A binder for this site has to cover a long, chemically mixed surface. The target, a DNA-binding MarR family transcriptional regulator from Bacillota, presents aromatic and other nonpolar side chains interspersed with amides and charges along a helix, followed by a short loop with exposed backbone. The problem was to bury the nonpolar groups without stranding their polar neighbours. All structures and effects on binding described here were computed, and none was measured.

Target sequence: MDPKTDNQNEYELFHMVAEINEITYSMNARLMKERQSLFNEDLTSKQTIIMDLVKKESQLSISQLAEAMNVTSSAVSQIVSKLEKEKYLLRAINPDNRREIIVQLDEKGHHYYAKEEEINREIVNRFYSRMKMEDMIQLRDILQKLNLIVEEELSR

Starting binder, an 88-residue miniprotein: MSIEEFARELLKPLDKAYEEASKLIREMKEAGEDAGGVSASSVSMLAVHMQYLQANLPTLQYLLEEAKKNGADEELIEGLERMIRLIQ

Here is the predicted structure of the unmutated complex.
């Protein structure tokens, strides 16, 4: 190894990584702010986690939610009660087990995810559509290569 | 670009990101006491700032070592050391 070449390469590598980090940060922060301005919903973090779990699984019991969140059933029940009052969620008796209460999305919960999907589509149409598909494919391939390197190094 | 120029240009956006993260942390503390929960949007934005800060820790450590070797301005060295402590 050439010591002078190694010092130059190390400097250039750190500088390139810092540049990539800043570009990625700037883009993520700006897009996050735009999503927030378009969505205009102010659910708490715990409310959002419960909503996402219910949406993903279509229905979940209070005990299943508590286990997934690593909290008590009482804590989950309190959050679900607030979401139920605001019509994000509804409680129902499990038709296959009458002693079990399940939680599902209610009308406002469905609207919440429909709005989120609309905003995601808007972001793609406003920003990503401005890139050539060829460039998008190159970006994907480069990111995939880096991801594979990370996977390989962590498997050693 | 010199080690000192690189360090000064990196510290500017890091200082700004730290300031934004600190602002969000203060707002979340106030909301947690009054609103019964921390805003999901605030948590998400804080994560964006913190990931950027943490991703630059290796570069800050590299720059600190190089700045010391090159006899850089003591104010710059202290700035690098301060940012490293804030991130860790």
């Amino acid at each position: 190894m050439d010591p002078k070449t190694d010092n130059q390469n190390e400097y250039e590598l750190f500088h390139m990584v810092a540049e990539i980090n800043e570009i990625t940060y700037s883009m993520n922060a700006r897009l996050m702010k735009e999503r927030q301005s378009l969505f205009n919903e102010d659910l708490t973090s715990k409310q959002t986690i419960i909503m996402d779990l219910v949406k993903k699984e279509s229905q979940l019991s209070i005990s299943q939610l508590a286990e997934a969140m690593n909290v008590t059933s009482s804590a989950v029940s309190q959050i679900v009660s607030k979401l139920e009052k605001e019509k994000y969620l509804l409680r129902a008796i499990n038709p296959d087990n009458r002693r079990e209460i399940i939680v599902q999305l209610d009308e406002k919960g469905h609207h919440y995810y429909a709005k989120e999907e609309e905003i995601n589509r808007e972001i793609v149409n406003r920003f990503y559509s401005r890139m050539k598909m060829e460039d998008m494919i190159q970006l994907r391939d480069i990111l995939q290569k880096l991801n594979l390197i990370v996977e390989e190094e962590l498997s050693r | 670009m010199s080690i000192e120029e690189f360090a000064r240009e990196l510290l500017k956006p890091l200082d700004k990101a730290y300031e934004e993260a600190s602002k969000l942390i203060r707002e979340m503390k106030e909301a947690g006491e009054d609103a019964g929960g921390v805003s999901a949007s605030s948590v998400s934005m804080l994560a964006v700032h913190m990931q950027y800060l943490q991703a630059n820790l290796p570069t800050l450590q590299y720059l600190l070592e190089e700045a010391k070797k090159n006899g850089a301005d003591e104010e710059l060295i202290e700035g690098l050391e301060r940012m490293i402590r804030l991130i860790q």

The starting design touched the target's helix through its N-terminus and first two helices, while the turn leading into its second helix paired with the backbone of the target's Leu43 and Ser45. Each mutant of the binder was compared with the template, meaning the best design up to that point.

## Positions 1, 17 and 49

Serine in place of Met1, glycine in place of Ala17 and isoleucine in place of His49 had a negative predicted effect. The N-terminal residue lost its backbone hydrogen bond to the target's Tyr11. In the middle of the interface, Gly17 no longer held contact with the target's Tyr25, and Ile49 lay against that ring but could not hydrogen-bond as histidine had. A new bond from the backbone of binder Ala55 to target Asn21 apparently did not compensate.

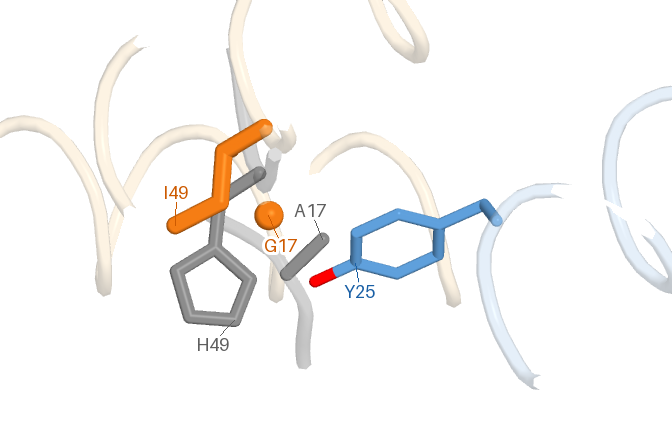
Isoleucine in place of His49 and glycine in place of Ala17 beside target Tyr25, with old side chains gray, new ones orange and target residues blue. In every panel, a dashed line is a polar contact in that particular model; the text follows the consensus of the predictions, so the two can differ.

## Positions 3 and 10

With tryptophan in place of Ile3 and tyrosine in place of Leu10, both in the first helix, the predicted effect was negative. Despite its size, Trp3 only grazed the target's Tyr11, against which isoleucine had rested. Tyr10 settled on the target's Ala18, but binder Phe6 lost that contact and Met1 lost its hydrogen bond. The added bulk may have displaced existing interactions.

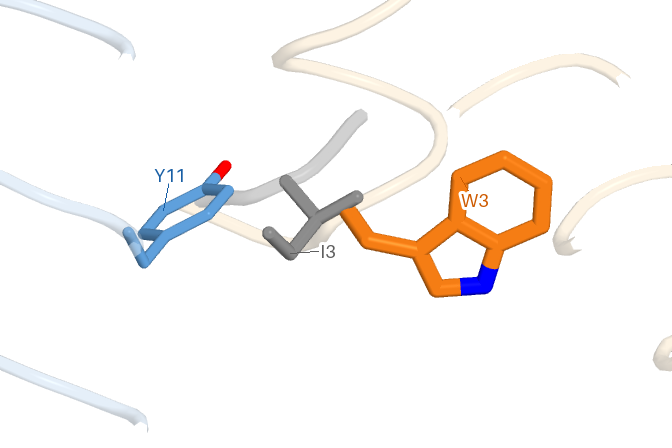
Tryptophan in place of Ile3, with target Tyr11.

## Positions 3, 26 and 44

A positive effect was predicted for leucine in place of Ile3, lysine in place of Arg26 and aspartate in place of Ser44. The contacts offered little explanation. Leu3 touched the target's Tyr11 less than isoleucine had, position 26 remained without a lasting target contact, and Asp44, in the second helix, lay against the target's Met32 as serine had. This mutant became the template.

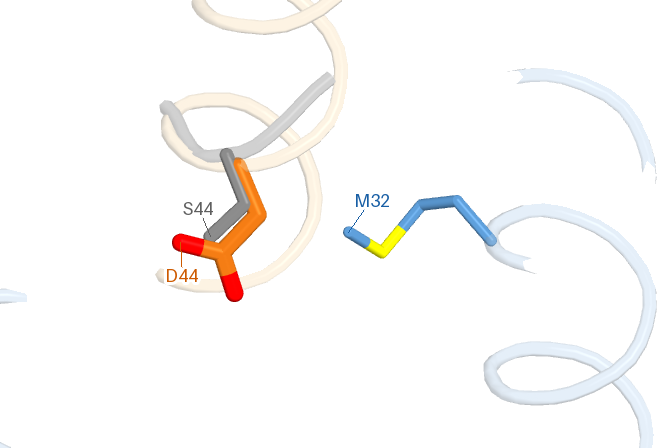
Aspartate in place of Ser44, with target Met32.

## Positions 17 and 45

Glycine in place of Ala17, combined with leucine in place of Met45, gave a strongly negative predicted effect. Gly17 largely withdrew from the target's Tyr25, whereas Leu45 kept methionine's partners, target Met32 and Lys33. Glycine removes a methyl group and tends to destabilize helices, and branched leucine may fit less well than flexible methionine, but their contributions could not be separated.

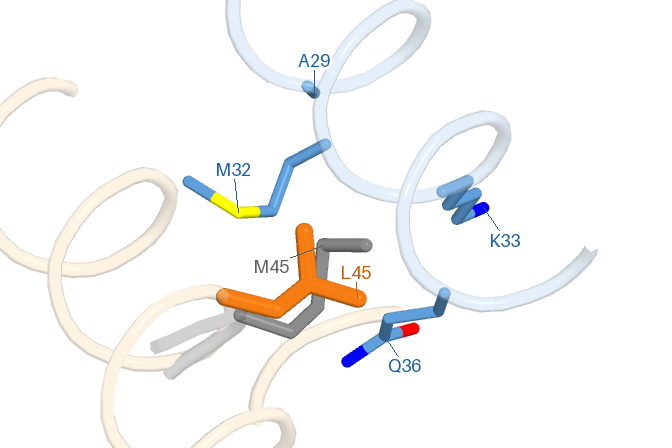
Leucine in place of Met45, with target Ala29, Met32, Lys33 and Gln36.

## Positions 6 and 56

The predicted effect was negative for methionine in place of Phe6 and aspartate in place of Asn56. From the first helix, phenylalanine had spanned the target's Tyr11, Phe14, His15 and Ala18, while methionine reached only Tyr11 and His15. Asp56 gained a hydrogen bond and closer packing with the target's Asn21, but the lost nonpolar coverage probably mattered more.

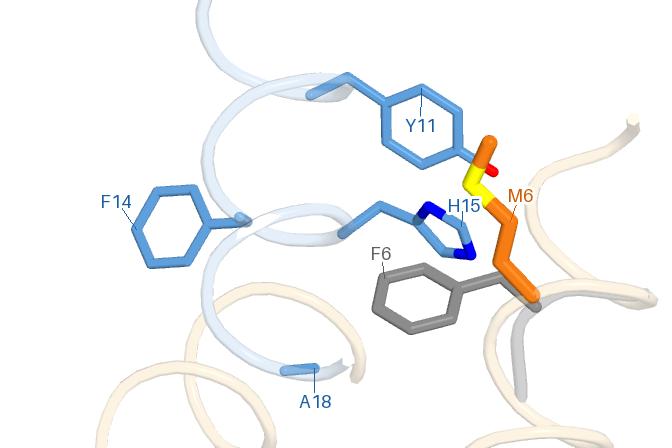
Methionine in place of Phe6, with target Tyr11, Phe14, His15 and Ala18.

## Positions 6 and 39

Glutamine in place of Phe6 and asparagine in place of Ser39 together produced a negative predicted effect. Gln6 hydrogen-bonded to the target's Tyr11 but gave up Phe14 and Ala18. In the binder's loop, Asn39 preserved a hydrogen bond to target Asp42, and new contacts formed nearby, including a backbone bond from binder Gly36 to target Lys46. These gains seemed a poor exchange for the aromatic ring.

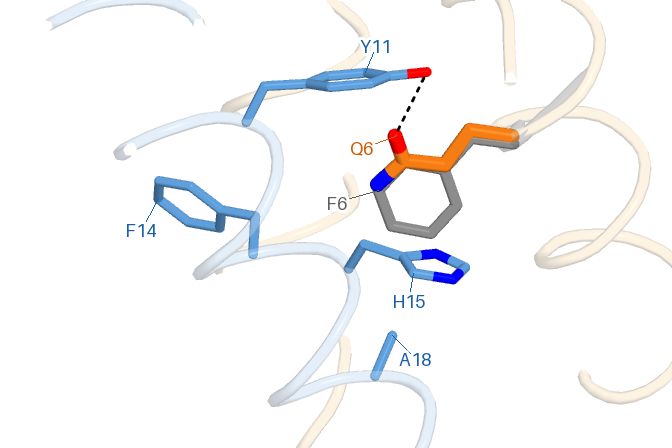
Glutamine in place of Phe6, with target Tyr11, Phe14, His15 and Ala18.

## Positions 43 and 48

For alanine in place of both Val43 and Val48, in the second helix, the prediction was a negative effect. Position 43 scarcely met the target's Ser45 in either form. Val48, however, had sat against the target's Tyr25, Asn28 and Ala29, and alanine kept none of these, touching Met32 instead. Binder Asp44 also lost its contact with Met32. A lone methyl group was probably too small for this surface.

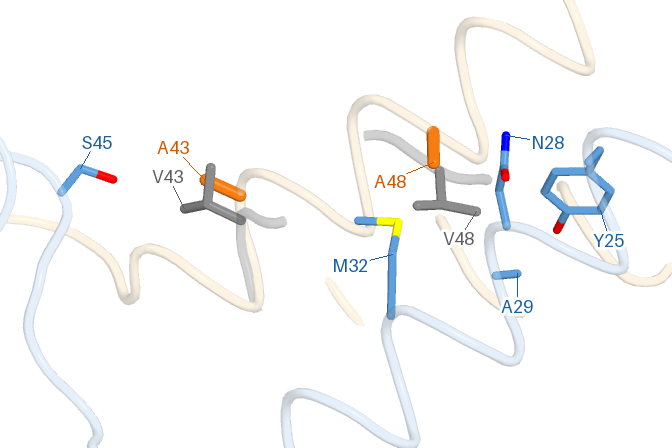
Alanine in place of Val48 and Val43, with target Tyr25, Asn28, Ala29, Met32 and Ser45.

## Positions 6, 41 and 48

Tyrosine in place of Phe6, aspartate in place of Ser41 and isoleucine in place of Val48 had a markedly negative predicted effect. Although aromatic, Tyr6 lost the target's Phe14 and Ala18, perhaps because its hydroxyl could not be accommodated. Asp41 kept serine's contacts with target Gln36 but introduced a charge that might repel the target's Asp42. Ile48 retained valine's partners and added target Met32, making it the least obvious source of the decline.

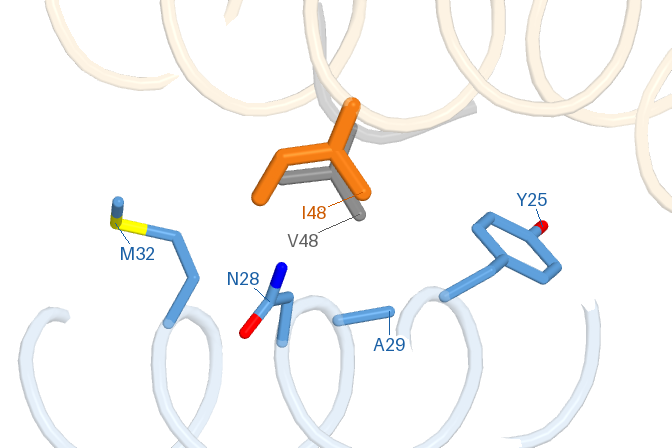
Isoleucine in place of Val48, with target Tyr25, Asn28, Ala29 and Met32.

## Positions 1 and 2

Alanine in place of Met1 and threonine in place of Ser2 were predicted to be essentially neutral. Ala1 maintained the backbone hydrogen bond to the target's Tyr11, and Thr2 formed one where serine had made only glancing contact. The methionine side chain thus appeared dispensable. The template was retained.

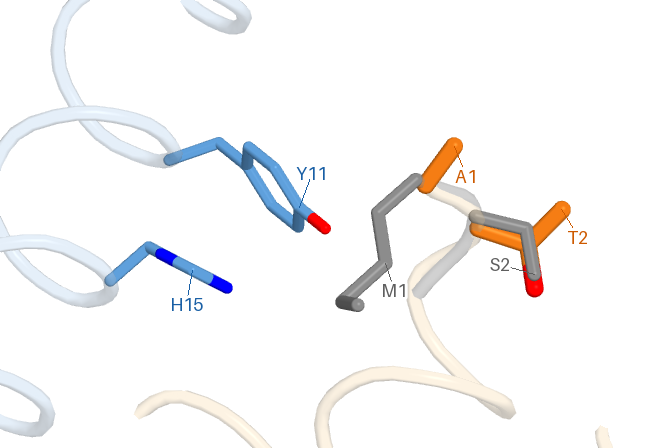
Alanine in place of Met1 and threonine in place of Ser2, with target Tyr11 and His15.

## Positions 3 and 40

A large negative effect was predicted for asparagine in place of Leu3 and phenylalanine in place of Ala40. Asn3 lay more closely against the target's Tyr11 than leucine had. Phe40, at the start of the second helix, kept the backbone pairing with target Leu43 and added packing against target Ser45 and Thr48. These gains did not explain the outcome, though an aromatic ring may be ill suited to such polar neighbours.

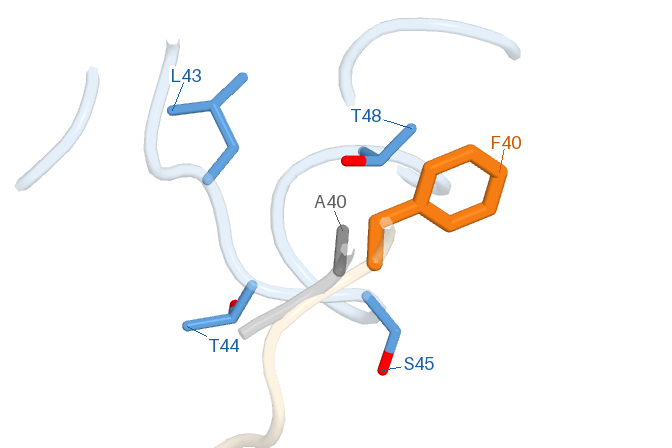
Phenylalanine in place of Ala40, with target Leu43, Thr44, Ser45 and Thr48.

## Positions 38 and 40

With alanine in place of Val38 and valine in place of Ala40, the predicted effect was negligible. The two positions still paired with the target's Ser45 and Leu43, respectively. Because these bonds joined backbone to backbone, they could plausibly tolerate an exchange of small side chains. The template stayed as it was.

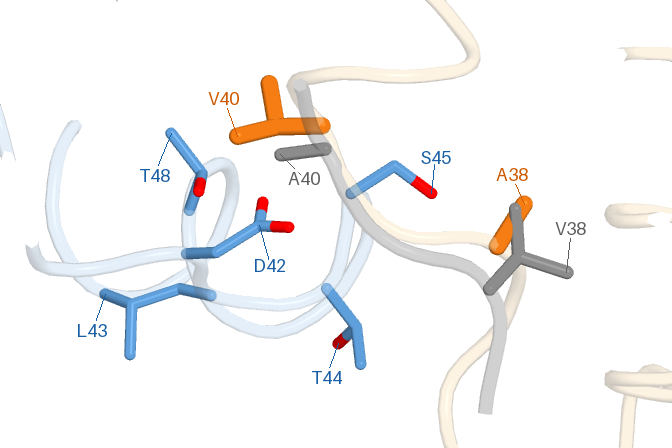
Valine in place of Ala40 and alanine in place of Val38, with target residues Asp42 to Ser45 and Thr48.

## Positions 1 and 39

Proline in place of Met1 and lysine in place of Ser39 had a positive predicted effect. Pro1 kept the backbone bond to the target's Tyr11 and added packing against its His15, while binder Leu3 gained a backbone bond to Tyr11. Where serine had hydrogen-bonded to target Asp42, Lys39 bonded to that residue's backbone and lay against it, bringing a complementary charge. Either mutation could have been responsible, and both passed into the new template.

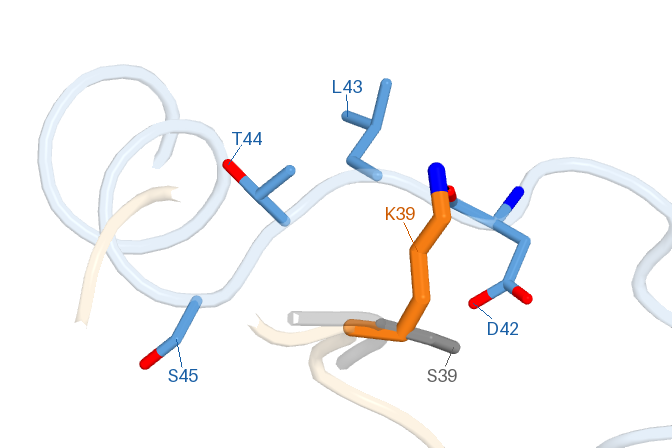
Lysine in place of Ser39, with target Asp42, Leu43, Thr44 and Ser45.

## Positions 44 and 52

The effect of histidine in place of Asp44 and tryptophan in place of Tyr52 was predicted to be negative. His44 still touched the target's Met32, and Trp52 still covered its Asn21, Glu22 and Tyr25. The losses arose in the first helix, where Pro13 left target Glu22, Ala17 left Tyr25 and Leu3 lost its bond to Tyr11. The larger ring may have pushed that helix away.

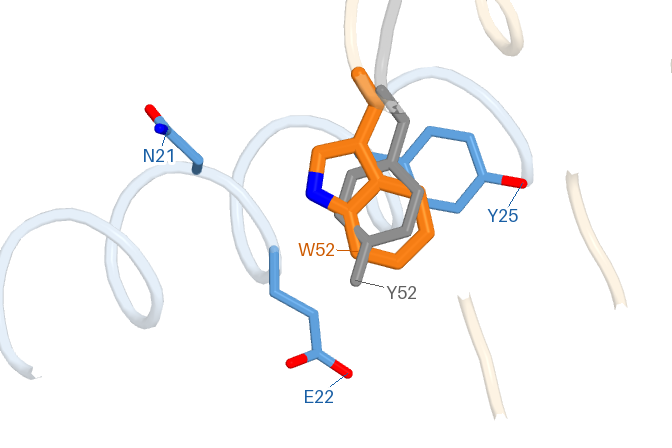
Tryptophan in place of Tyr52, with target Asn21, Glu22 and Tyr25.

## Positions 45 and 59

Isoleucine in place of Met45, together with aspartate in place of Thr59, led to a sharply negative predicted effect. Ile45 kept the target's Met32 but traded Lys33 for Gln36. Asp59 remained against the target's Phe14, setting a carboxylate beside a nonpolar ring, where shedding water would probably be costly. Binder Tyr62 also lost contact with target Glu10, and Leu3 lost its bond to Tyr11.

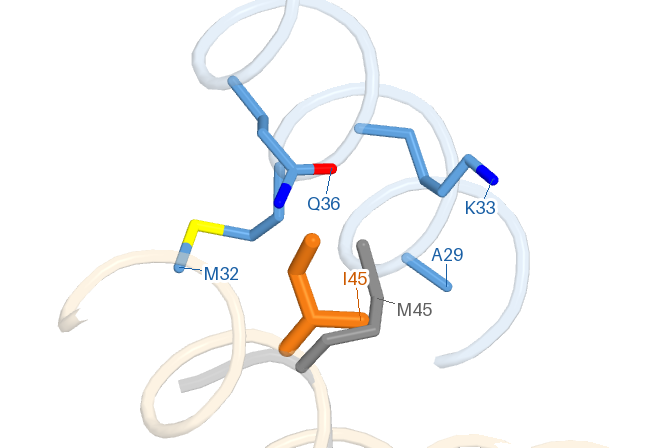
Isoleucine in place of Met45, with target Ala29, Met32, Lys33 and Gln36.

## Positions 40 and 48

The predicted effect was positive for lysine in place of Ala40 and isoleucine in place of Val48. Lys40 preserved the backbone pairing with target Leu43 and reached the target's Thr48, with a flexible chain whose charged tip could remain solvated. Ile48 again extended valine's contacts to target Met32. This suggested that its earlier decline had come from the accompanying mutations, although isoleucine was never tested alone. The mutant was adopted as the template.

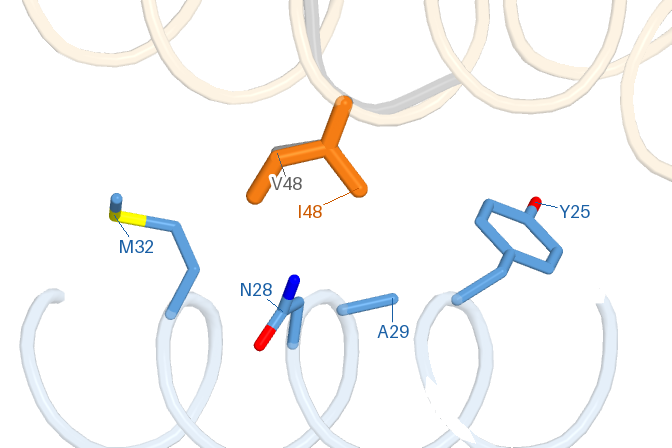
Isoleucine in place of Val48, with target Tyr25, Asn28, Ala29 and Met32.

## Positions 17 and 48

Glycine in place of Ala17 and threonine in place of Ile48 yielded a negative predicted effect. Gly17 only brushed the target's Tyr25. The new threonine kept target Tyr25 and Met32 but lost Asn28 and Ala29, the latter now touched by binder Met45. Both mutations removed nonpolar volume around the same tyrosine, which probably loosened the centre of the interface.

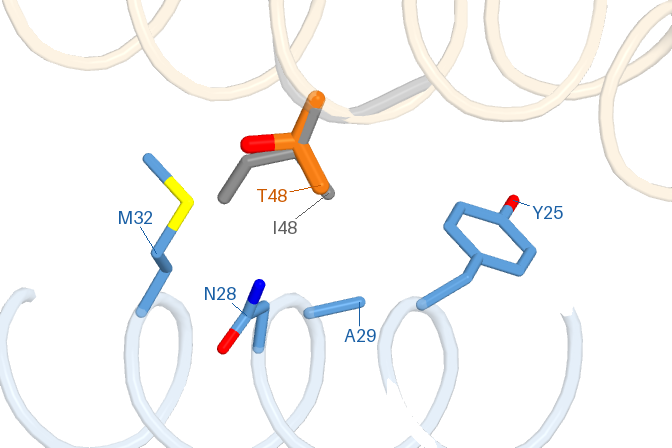
Threonine in place of Ile48, with target Tyr25, Asn28, Ala29 and Met32.

## Positions 6 and 17

For leucine in place of Phe6 and histidine in place of Ala17, the predicted effect was strongly negative. Leu6, like the other replacements there, missed the target's Phe14 and Ala18. His17 stayed against the target's Tyr25 and binder Gln51 joined it, but Ile48 and His49 both lost that ring, and the His49 hydrogen bond disappeared. Histidine may have crowded a space that alanine fitted.

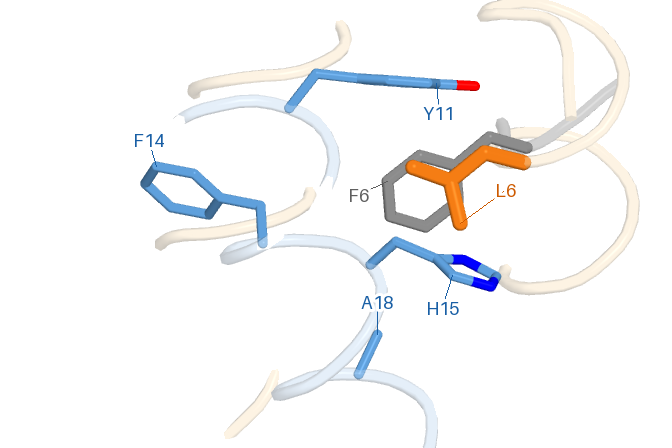
Leucine in place of Phe6, with target Tyr11, Phe14, His15 and Ala18.

## The resulting design and the requirements of the site

The best design carried Pro1, Leu3, Lys26, Lys39, Lys40, Asp44 and Ile48. Its interface was modelled with confidence, and the predicted effect relative to the start was strongly positive.

Final binder sequence: PSLEEFARELLKPLDKAYEEASKLIKEMKEAGEDAGGVKKSSVDMLAIHMQYLQANLPTLQYLLEEAKKNGADEELIEGLERMIRLIQ

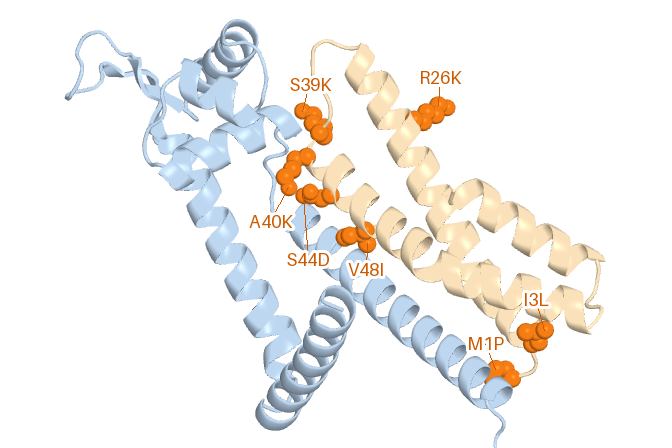
The final complex, with the target pale blue, the binder pale orange and side chains that differ from the start shown as orange spheres.

Because mutations always came in groups, preferences at single positions were inferred. At the target's Tyr11, Phe14, His15 and Ala18, the predictions favored phenylalanine at binder position 6, the only residue tried there that spanned the patch. Uncharged Thr59 and aromatic Tyr62 completed the cover of Phe14, and Pro1 lay against His15.

Around the target's Tyr25, the predictions favored a small alanine at 17, a hydrogen-bonding histidine at 49, tyrosine at 52 and a sizeable aliphatic residue at 48, where isoleucine also reached target Met32. Flexible methionine at 45 suited the target's Met32 and Lys33. Along the target's loop, they favored backbone pairing from positions 38 and 40, lysines at 39 and 40, and serine at 41.

The predictions argued against mutants that replaced Phe6, put glycine or histidine at 17, shrank residue 48, branched residue 45, placed aspartate at 41 or 59, or introduced larger rings at 3, 10, 40 or 52. New contacts elsewhere did not rescue mutants that loosened the packing around the target's Phe14 or Tyr25.